# Antibody Fv substitutions at the interface with a DUF2442 protein

The target was a DUF2442 domain-containing protein from Synergistales.

Target sequence: MNMQTRYFRSGKALPEYRLDIRMATGAHIEFDFASRLNTMRFGVLKDEKLFATAFTDGESLLFGKDGPAKVSISATDFMDLVLVDKTGDFPGA

Starting Fv, numbered sequentially along each chain: VH: EVTLKESGPALVKPTQTLTLTCTFSGFSLSTSGVEVGWIRQPPGKALEWLANINYKDKKYYNPSLKNRLTISKDTSKNQVVLTMTNMDPVDTATYYCARSDVLPFAVWGQGTMVTVSS VL: DIQMTQSPSSLSASVGDRVTITCLASEDVGQFLAWYQQKPGKAPKLLIYAIDYLESGVPSRFSGSGSGTDYTLTISSLQPEDFATYYCQQLLGSAWTFGGGTKVEIK

Co-folded model of the target and the binder:
């Protein structure tokens, strides 16, 4: 029995609010999160200690390791961030 | 405070069916992401994962033991039950239940020793 | 099934020694790798999850590292309370396989 299907293999914080993400498919994505820190959804990640807690449970990228995650980004949400800014907060630079 | 406690017989005869109950408190198995699992350890030997049941009632079994294991839950009683058929002396072990969520097994019961002999 | 080969199966060390325990996975398990400590007669205790994150209350002398198939638990300066058996576990596959364990004994 397969325990569960995973979208993310790993997700780790890099300097300057970047994420080093490996997908279960083998894709490697370095995502620059800095432009999203001035939004309501992700403003709490300006806290570098919180940002540095990035990891994955396979289905989501998670921030905050003590109890429930403080920020959770599903695979669908992550792909939306990569492809389209649906929040309207991305400045277009 | 999250706690789990195993209960069941200390002695089982060969060929009998073992039924173990994990009674827990401080959390609900209805909570998203929560799982309860069973792990055993023969005296002086390694840990062996047996089964998990999650908040959606999905069940996962060790492939080498799948035909002998059944896991179920009663959310209203805060219980998870493991049944293992056709017990053999090699199944003598301490049996643990443990809680997982986004972390691996972070909270364990104290374990219950089950001896299989005539 | 993903196999976990843990080495050494036992080691002897003195208080203050640097101890290194290795787990080799049969395939890349990503961040789905945990370490446990177990003392005689006790349930296992989660030490490290996601390769290198310390569980709450775990002393900073414990650290995890690794990538791909090779993973390491390190105790930088062994203390009397660290004499125990250590297990790795992978959580990627269809069964959450444990390593065979490493017993750390007093030299």
């Amino acid at each position: 029995m397969n325990m569960q299907t995973r979208y993310f293999r790993s997700g780790k914080a890099l300097p300057e609010y970047r994420l080093d993400i490996r997908m279960a498919t083998g894709a490697h994505i370095e995502f620059d999160f800095a432009s999203r820190l001035n939004t309501m959804r992700f403003g709490v990640l300006k806290d570098e200690k919180l940002f540095a807690t990035a990891f994955t449970d396979g289905e989501s990228l998670l921030f905050g390791k003590d109890g429930p995650a403080k920020v959770s980004i599903s695979a669908t949400d992550f792909m939306d961030l990569v492809l389209v800014d649906k929040t309207g907060d991305f400045p277009g630079a | 405070e999250v706690t789990l406690k195993e209960s069941g017989p200390a002695l089982v005869k060969p060929t009998q069916t073992l039924t173990l109950t994990c009674t827990f408190s401080g959390f609900s198995l209805s909570t998203s992401g929560v799982e309860v699992g069973w792990i055993r350890q023969p005296p002086g030997k390694a840990l062996e994962w047996l089964a998990n049941i999650n908040y959606k009632d999905k069940k996962y079994y060790n492939p080498s033991l799948k035909n002998r294991l059944t896991i179920s839950k009663d959310t209203s009683k805060n219980q998870v039950v493991l049944t293992m058929t056709n017990m053999d002396p090699v199944d003598t072990a301490t049996y643990y239940c443990a809680r997982s969520d986004v972390l691996p097994f972070a909270v364990w019961g104290q374990g219950t020793m089950v001896t299989v002999s005539s | 099934d993903i196999q976990m080969t843990q080495s050494p199966s036992s080691l002897s060390a003195s208080v203050g020694d640097r101890v290194t325990i290795t787990c080799l996975a049969s395939e890349d398990v990503g961040q789905f790798l945990a370490w446990y400590q177990q003392k005689p007669g006790k349930a296992p205790k989660l030490l490290i999850y996601a390769i290198d994150y310390l569980e709450s209350g775990v002393p900073s002398r414990f650290s995890g590292s690794g990538s791909g198939t090779d993973y390491t638990l390190t105790i930088s300066s062994l203390q009397p309370e660290d004499f125990a058996t250590y297990y790795c576990q992978q959580l990627l596959g269809s069964a959450w396989t444990f390593g065979g364990g490493t017993k750390v004994e007093i030299k």

All structures and effects on binding described here were computed, and none has been tested by experiment.

## CDR-L1 and CDR-L2

The first design carried light Gln31Asn in CDR-L1. The glutamine had paired its backbone with that of target Arg9, hydrogen-bonded to the backbone of target Gly11 and Thr56, and rested against target Ser10, Lys12 and Phe55. The substitution was computed to be unfavorable, so the starting Fv remained the current lead. No reliable binding pose emerged. Asparagine keeps the amide but is one methylene shorter, and probably could not reach the same backbone groups.

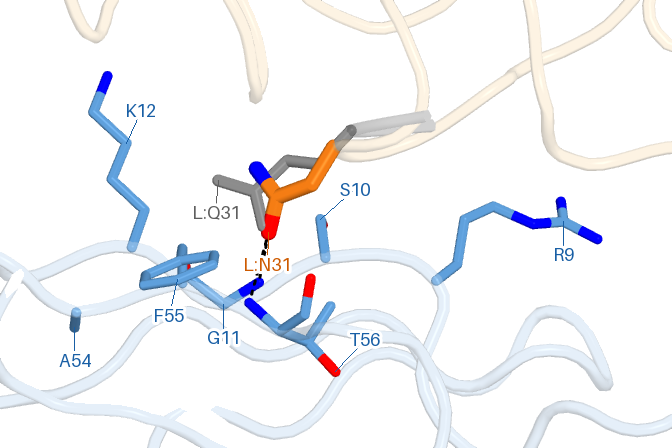
Light Gln31Asn beside target Arg9 to Lys12, Phe55 and Thr56, with the old side chain gray, the new one orange and target residues blue. These views use one predicted model apiece and draw its polar contacts as dashes; the text goes by what most predictions agree on, which may be fewer bonds.

In CDR-L2, light Tyr53Lys replaced a ring that lay against target Thr53, Ala54 and Phe55 and hydrogen-bonded to the Ala54 backbone. This design was a better predicted binder and became the current lead. The lysine still touched target Thr53 and hydrogen-bonded to the backbone of target Ala52 and Ala54, suggesting that an amine on a flexible chain suited these carbonyls. Elsewhere, target Lys65 gained packing with heavy Leu103, a salt bridge with light Glu55 and a hydrogen bond with light Ser56.

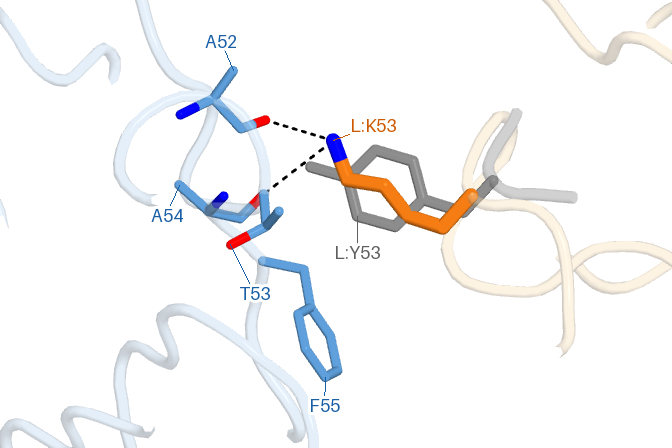
Light Tyr53Lys with target Ala52, Thr53, Ala54 and Phe55.

Light Phe32Ser changed a CDR-L1 residue in contact with target Arg6, Arg9, Asp57 and Gly58. The result was a much poorer predicted binder than the current lead, and phenylalanine was kept. The variant could not be placed on the target with confidence. A small, polar serine presumably could not replace the broad surface that the ring had offered these residues.

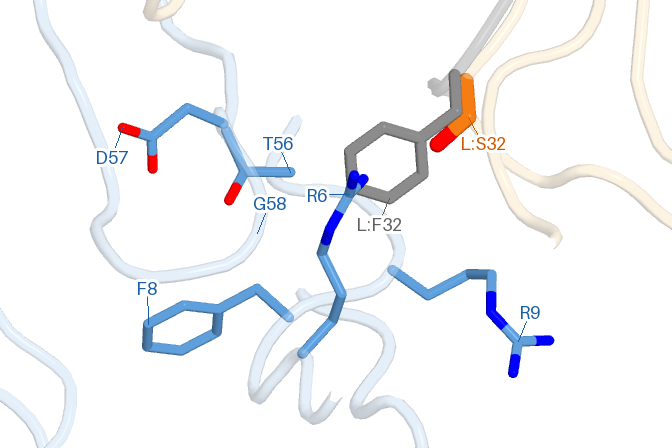
Light Phe32Ser, superimposed on the earlier design's pose, with target Arg6, Arg9, Asp57 and Gly58.

The next substitution was light Ile51Glu, at a CDR-L2 position where isoleucine only grazed target Lys12. It was computed to be favorable and was carried forward. The glutamate formed a salt bridge with that lysine, and light Asp28 gained a backbone hydrogen bond to target Arg9. The benefit most likely came from turning a marginal hydrophobic contact into a complementary charge pair.

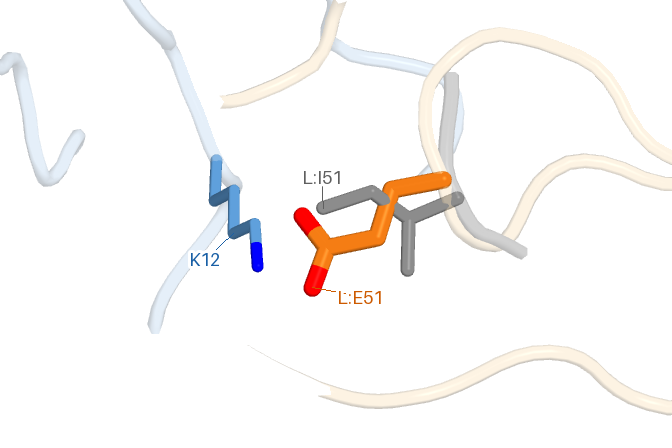
Light Ile51Glu next to target Lys12.

Light Lys53Gly removed the side chain that touched target Thr53 and hydrogen-bonded to the backbone of target Ala52 and Ala54. The design was a poorer predicted binder and was set aside. Glycine made no persistent contact with the target, which suggested that the lysine had contributed interactions of its own, beyond relieving the site of a tyrosine.

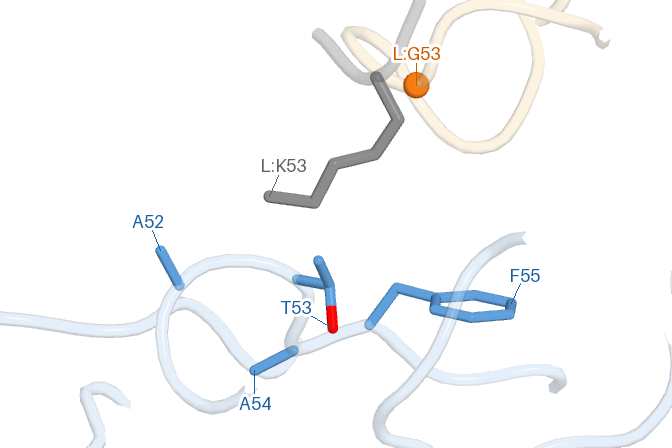
Light Lys53Gly opposite target Ala52 to Phe55.

## CDR-L3 and CDR-H2

In CDR-L3, light Leu92Phe enlarged a side chain that rested on target Arg9. Predicted binding was essentially unchanged, and the current lead kept its leucine. The phenylalanine reached target Arg6 and Ala24 as well as Arg9, while light Phe32 picked up target Thr56. The site apparently had room for a ring, but the wider contact brought no evident benefit.

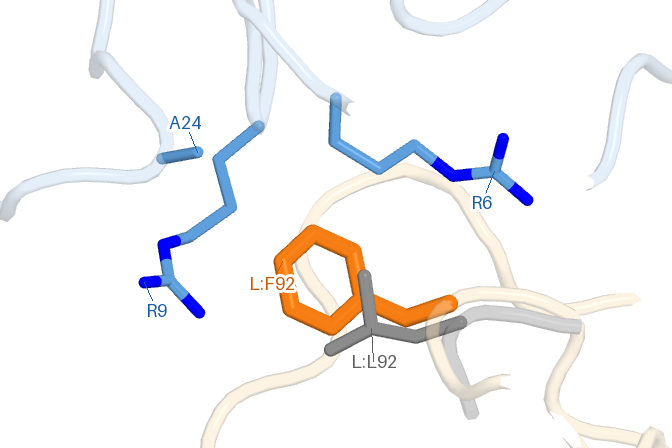
Light Leu92Phe among target Arg6, Arg9 and Ala24.

Light Gly93Ser added a side chain at the neighboring position, where glycine had no lasting contact with the target. The substitution was computed to be neutral and was not retained. Serine did not engage the target either, which may explain why it was tolerated. Target Met1 gained a backbone hydrogen bond with heavy Leu103 and packing with light Leu91, without shifting the outcome.

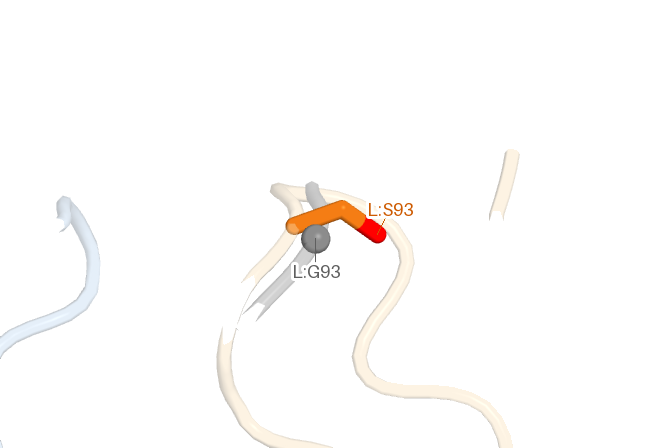
Light Gly93Ser, with no target residue near enough to be shown.

Heavy Tyr60Arg altered a CDR-H2 residue that lay against target Met3 and hydrogen-bonded to its backbone. Neither a better nor a poorer predicted binder resulted, so tyrosine stayed. The arginine preserved the packing, lacked the hydrogen bond and brought its positive charge close to target Arg6. That these changes carried no clear cost suggested a fairly permissive position.

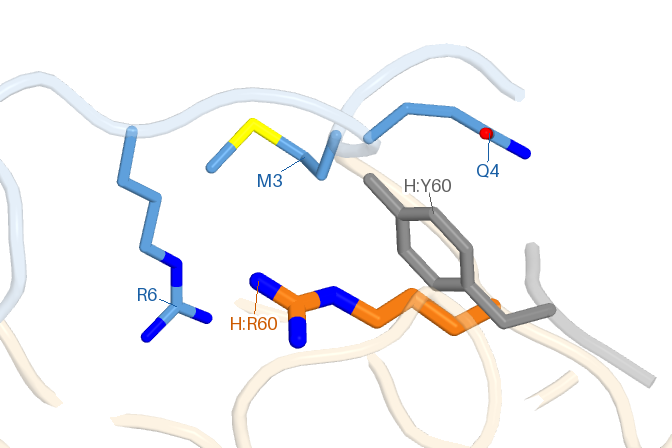
Heavy Tyr60Arg with target Met3, Gln4 and Arg6.

## Across the light-chain loops

Light Lys53Tyr restored the starting residue, now in the presence of light Glu51. The lysine had contacted target Thr53 and the backbone of target Ala52 and Ala54. The reversion was computed to be strongly unfavorable and was discarded. Tyrosine kept the contacts with target Thr53 and Ala54 but not the hydrogen bond to Ala52, and light Asp52 gained a salt bridge with target Lys12. The direction agreed with the earlier comparison of these residues, although the contacts did not fully explain the size of the effect.

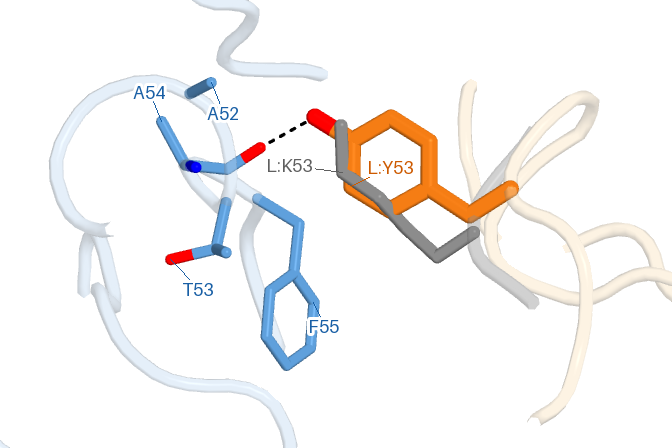
Light Lys53Tyr alongside target Ala52, Thr53, Ala54 and Phe55.

Light Ser94Asp placed a negative charge in CDR-L3, where serine had only brushed target Asn2. This gave a better predicted binder, which took over as the current lead. The aspartate had no stable partner on the target, so the contacts did not explain the gain. A longer-range attraction to the target's basic residues was one possibility.

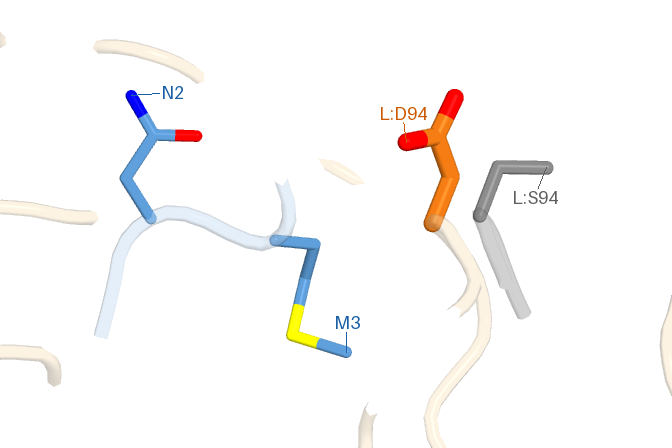
Light Ser94Asp near target Asn2 and Met3.

Further along the loop, light Trp96Ile replaced an indole that lay against target Met1 in the current lead. The substitution was computed to be unfavorable, and tryptophan was retained. Isoleucine held no consistent contact with the target, although light Asp94 now touched target Met3. The smaller, branched side chain probably fell short of the target's N-terminal segment.

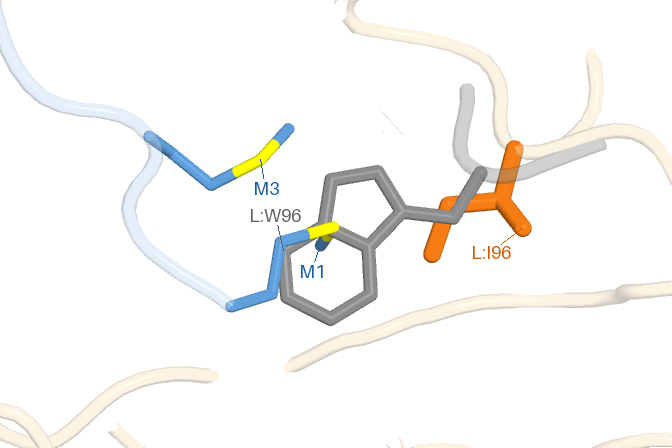
Light Trp96Ile with target Met1 and Met3.

Light Ala50Val added bulk to a CDR-L2 residue that sat against target Phe55. The design was a far poorer predicted binder and was not kept. Valine still touched that ring, but heavy Val102 and light Tyr49 both lost their contact with it. Heavy Val102 met target Asp57 instead, light Leu92 gained a backbone hydrogen bond to target Arg6, and light Glu55 was no longer near target Asp66. The branched side chain seemed to push target Phe55 away from its other partners.

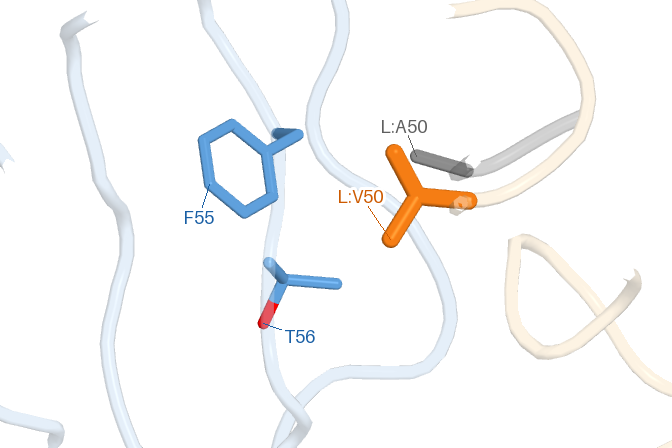
Light Ala50Val beside target Phe55 and Thr56.

Light Lys53Arg exchanged one basic residue for another. In the current lead, the lysine touched target Thr53 and hydrogen-bonded to the backbone of target Ala54. The exchange was computed to be highly unfavorable, leaving lysine in place. Arginine maintained the packing but not the hydrogen bond, and the salt bridge between light Glu55 and target Lys65 disappeared. Positive charge alone was evidently insufficient. Like the tyrosine ring, the broad guanidinium group may have fitted this stretch of backbone less well than a compact amine.

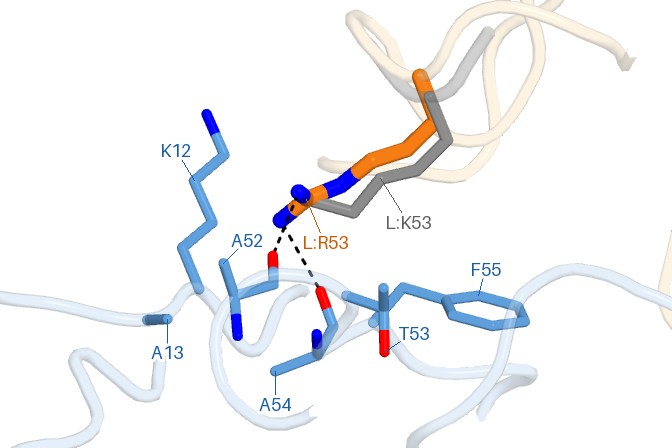
Light Lys53Arg with target Lys12, Ala13 and Ala52 to Phe55.

In CDR-L1, light Gly30Ala added a methyl group where glycine made only glancing contact with target Arg9. A much poorer predicted binder resulted, and the current lead stood. Modeling produced no dependable pose, and so slight an original contact could not account for the loss. Glycine may have allowed a backbone conformation or a close approach that positioned light Gln31 and Phe32.

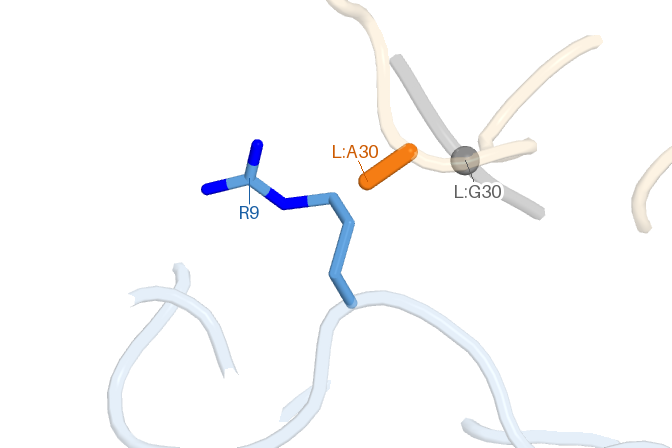
Light Gly30Ala, overlaid on the earlier design's pose, near target Arg9.

## The surface around target Phe55

Light Tyr49Asn changed a framework residue whose ring contacted target Phe55 and Lys65. The substitution was computed to be strongly unfavorable and was dropped. Asparagine made no sustained contact with the target, and heavy Val102 also lost target Phe55. Light Glu55 lost both its salt bridge with target Lys65 and its proximity to target Asp66, while light Leu92 gained a backbone hydrogen bond to target Arg6. The tyrosine therefore appeared to organize neighboring interactions as well as supplying its own.

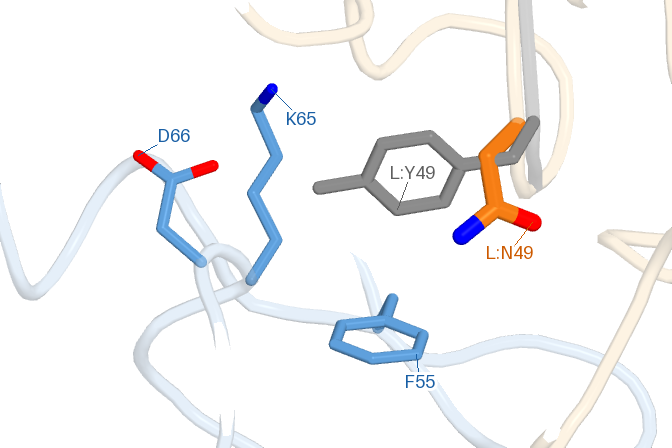
Light Tyr49Asn with target Phe55, Lys65 and Asp66.

Heavy Val102Ala shortened a CDR-H3 side chain that also leaned on target Phe55. Compared with the current lead, the design was a poorer predicted binder, so valine was kept. Alanine still reached the ring, and the backbone hydrogen bond from light Leu92 to target Arg6 appeared again. A lone methyl group probably buried less of the aromatic surface than valine had.

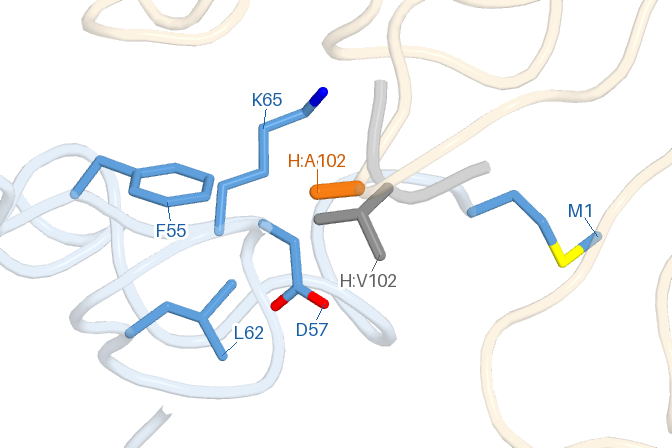
Heavy Val102Ala among target Met1, Phe55, Asp57, Leu62 and Lys65.

## The interface as a whole

The best design combined light Ile51Glu, Tyr53Lys and Ser94Asp with an unchanged heavy chain. It was a far better predicted binder than the starting Fv, and its interface was modeled with moderate confidence.

Final sequence: VH: EVTLKESGPALVKPTQTLTLTCTFSGFSLSTSGVEVGWIRQPPGKALEWLANINYKDKKYYNPSLKNRLTISKDTSKNQVVLTMTNMDPVDTATYYCARSDVLPFAVWGQGTMVTVSS VL: DIQMTQSPSSLSASVGDRVTITCLASEDVGQFLAWYQQKPGKAPKLLIYAEDKLESGVPSRFSGSGSGTDYTLTISSLQPEDFATYYCQQLLGDAWTFGGGTKVEIK

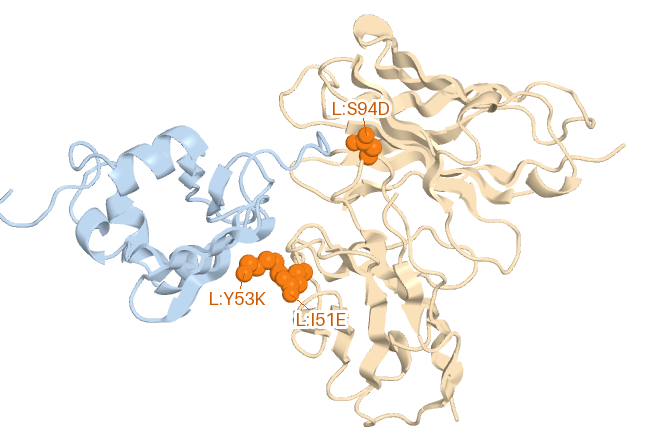
The final complex, with the target pale blue, the binder pale orange and the side chains that differ from the start as orange spheres.

The predictions favored an interface carried mainly by the light chain. Around target Phe55, they preferred a closely fitted group of an aromatic residue at light 49, a small alanine at light 50 and a hydrophobic valine at heavy 102. In CDR-L1, they favored glycine at light 30, a glutamine long enough to reach the target backbone at light 31, and an aromatic ring at light 32 against target Arg9, Asp57 and Gly58. The large indole at light 96 suited the target's N terminus.

Among charged residues, the models favored glutamate at light 51 to pair with target Lys12, and lysine specifically at light 53 to meet the backbone around target Ala54. Aspartate at light 94 also helped, for reasons the contacts left open. Light 92, light 93 and heavy 60 each tolerated the one alternative tried, with no predicted gain. The predictions argued against adding bulk at light 30 or 50, shrinking light 31, 32, 49 or 96 or heavy 102, and replacing light Lys53 with glycine, tyrosine or even arginine.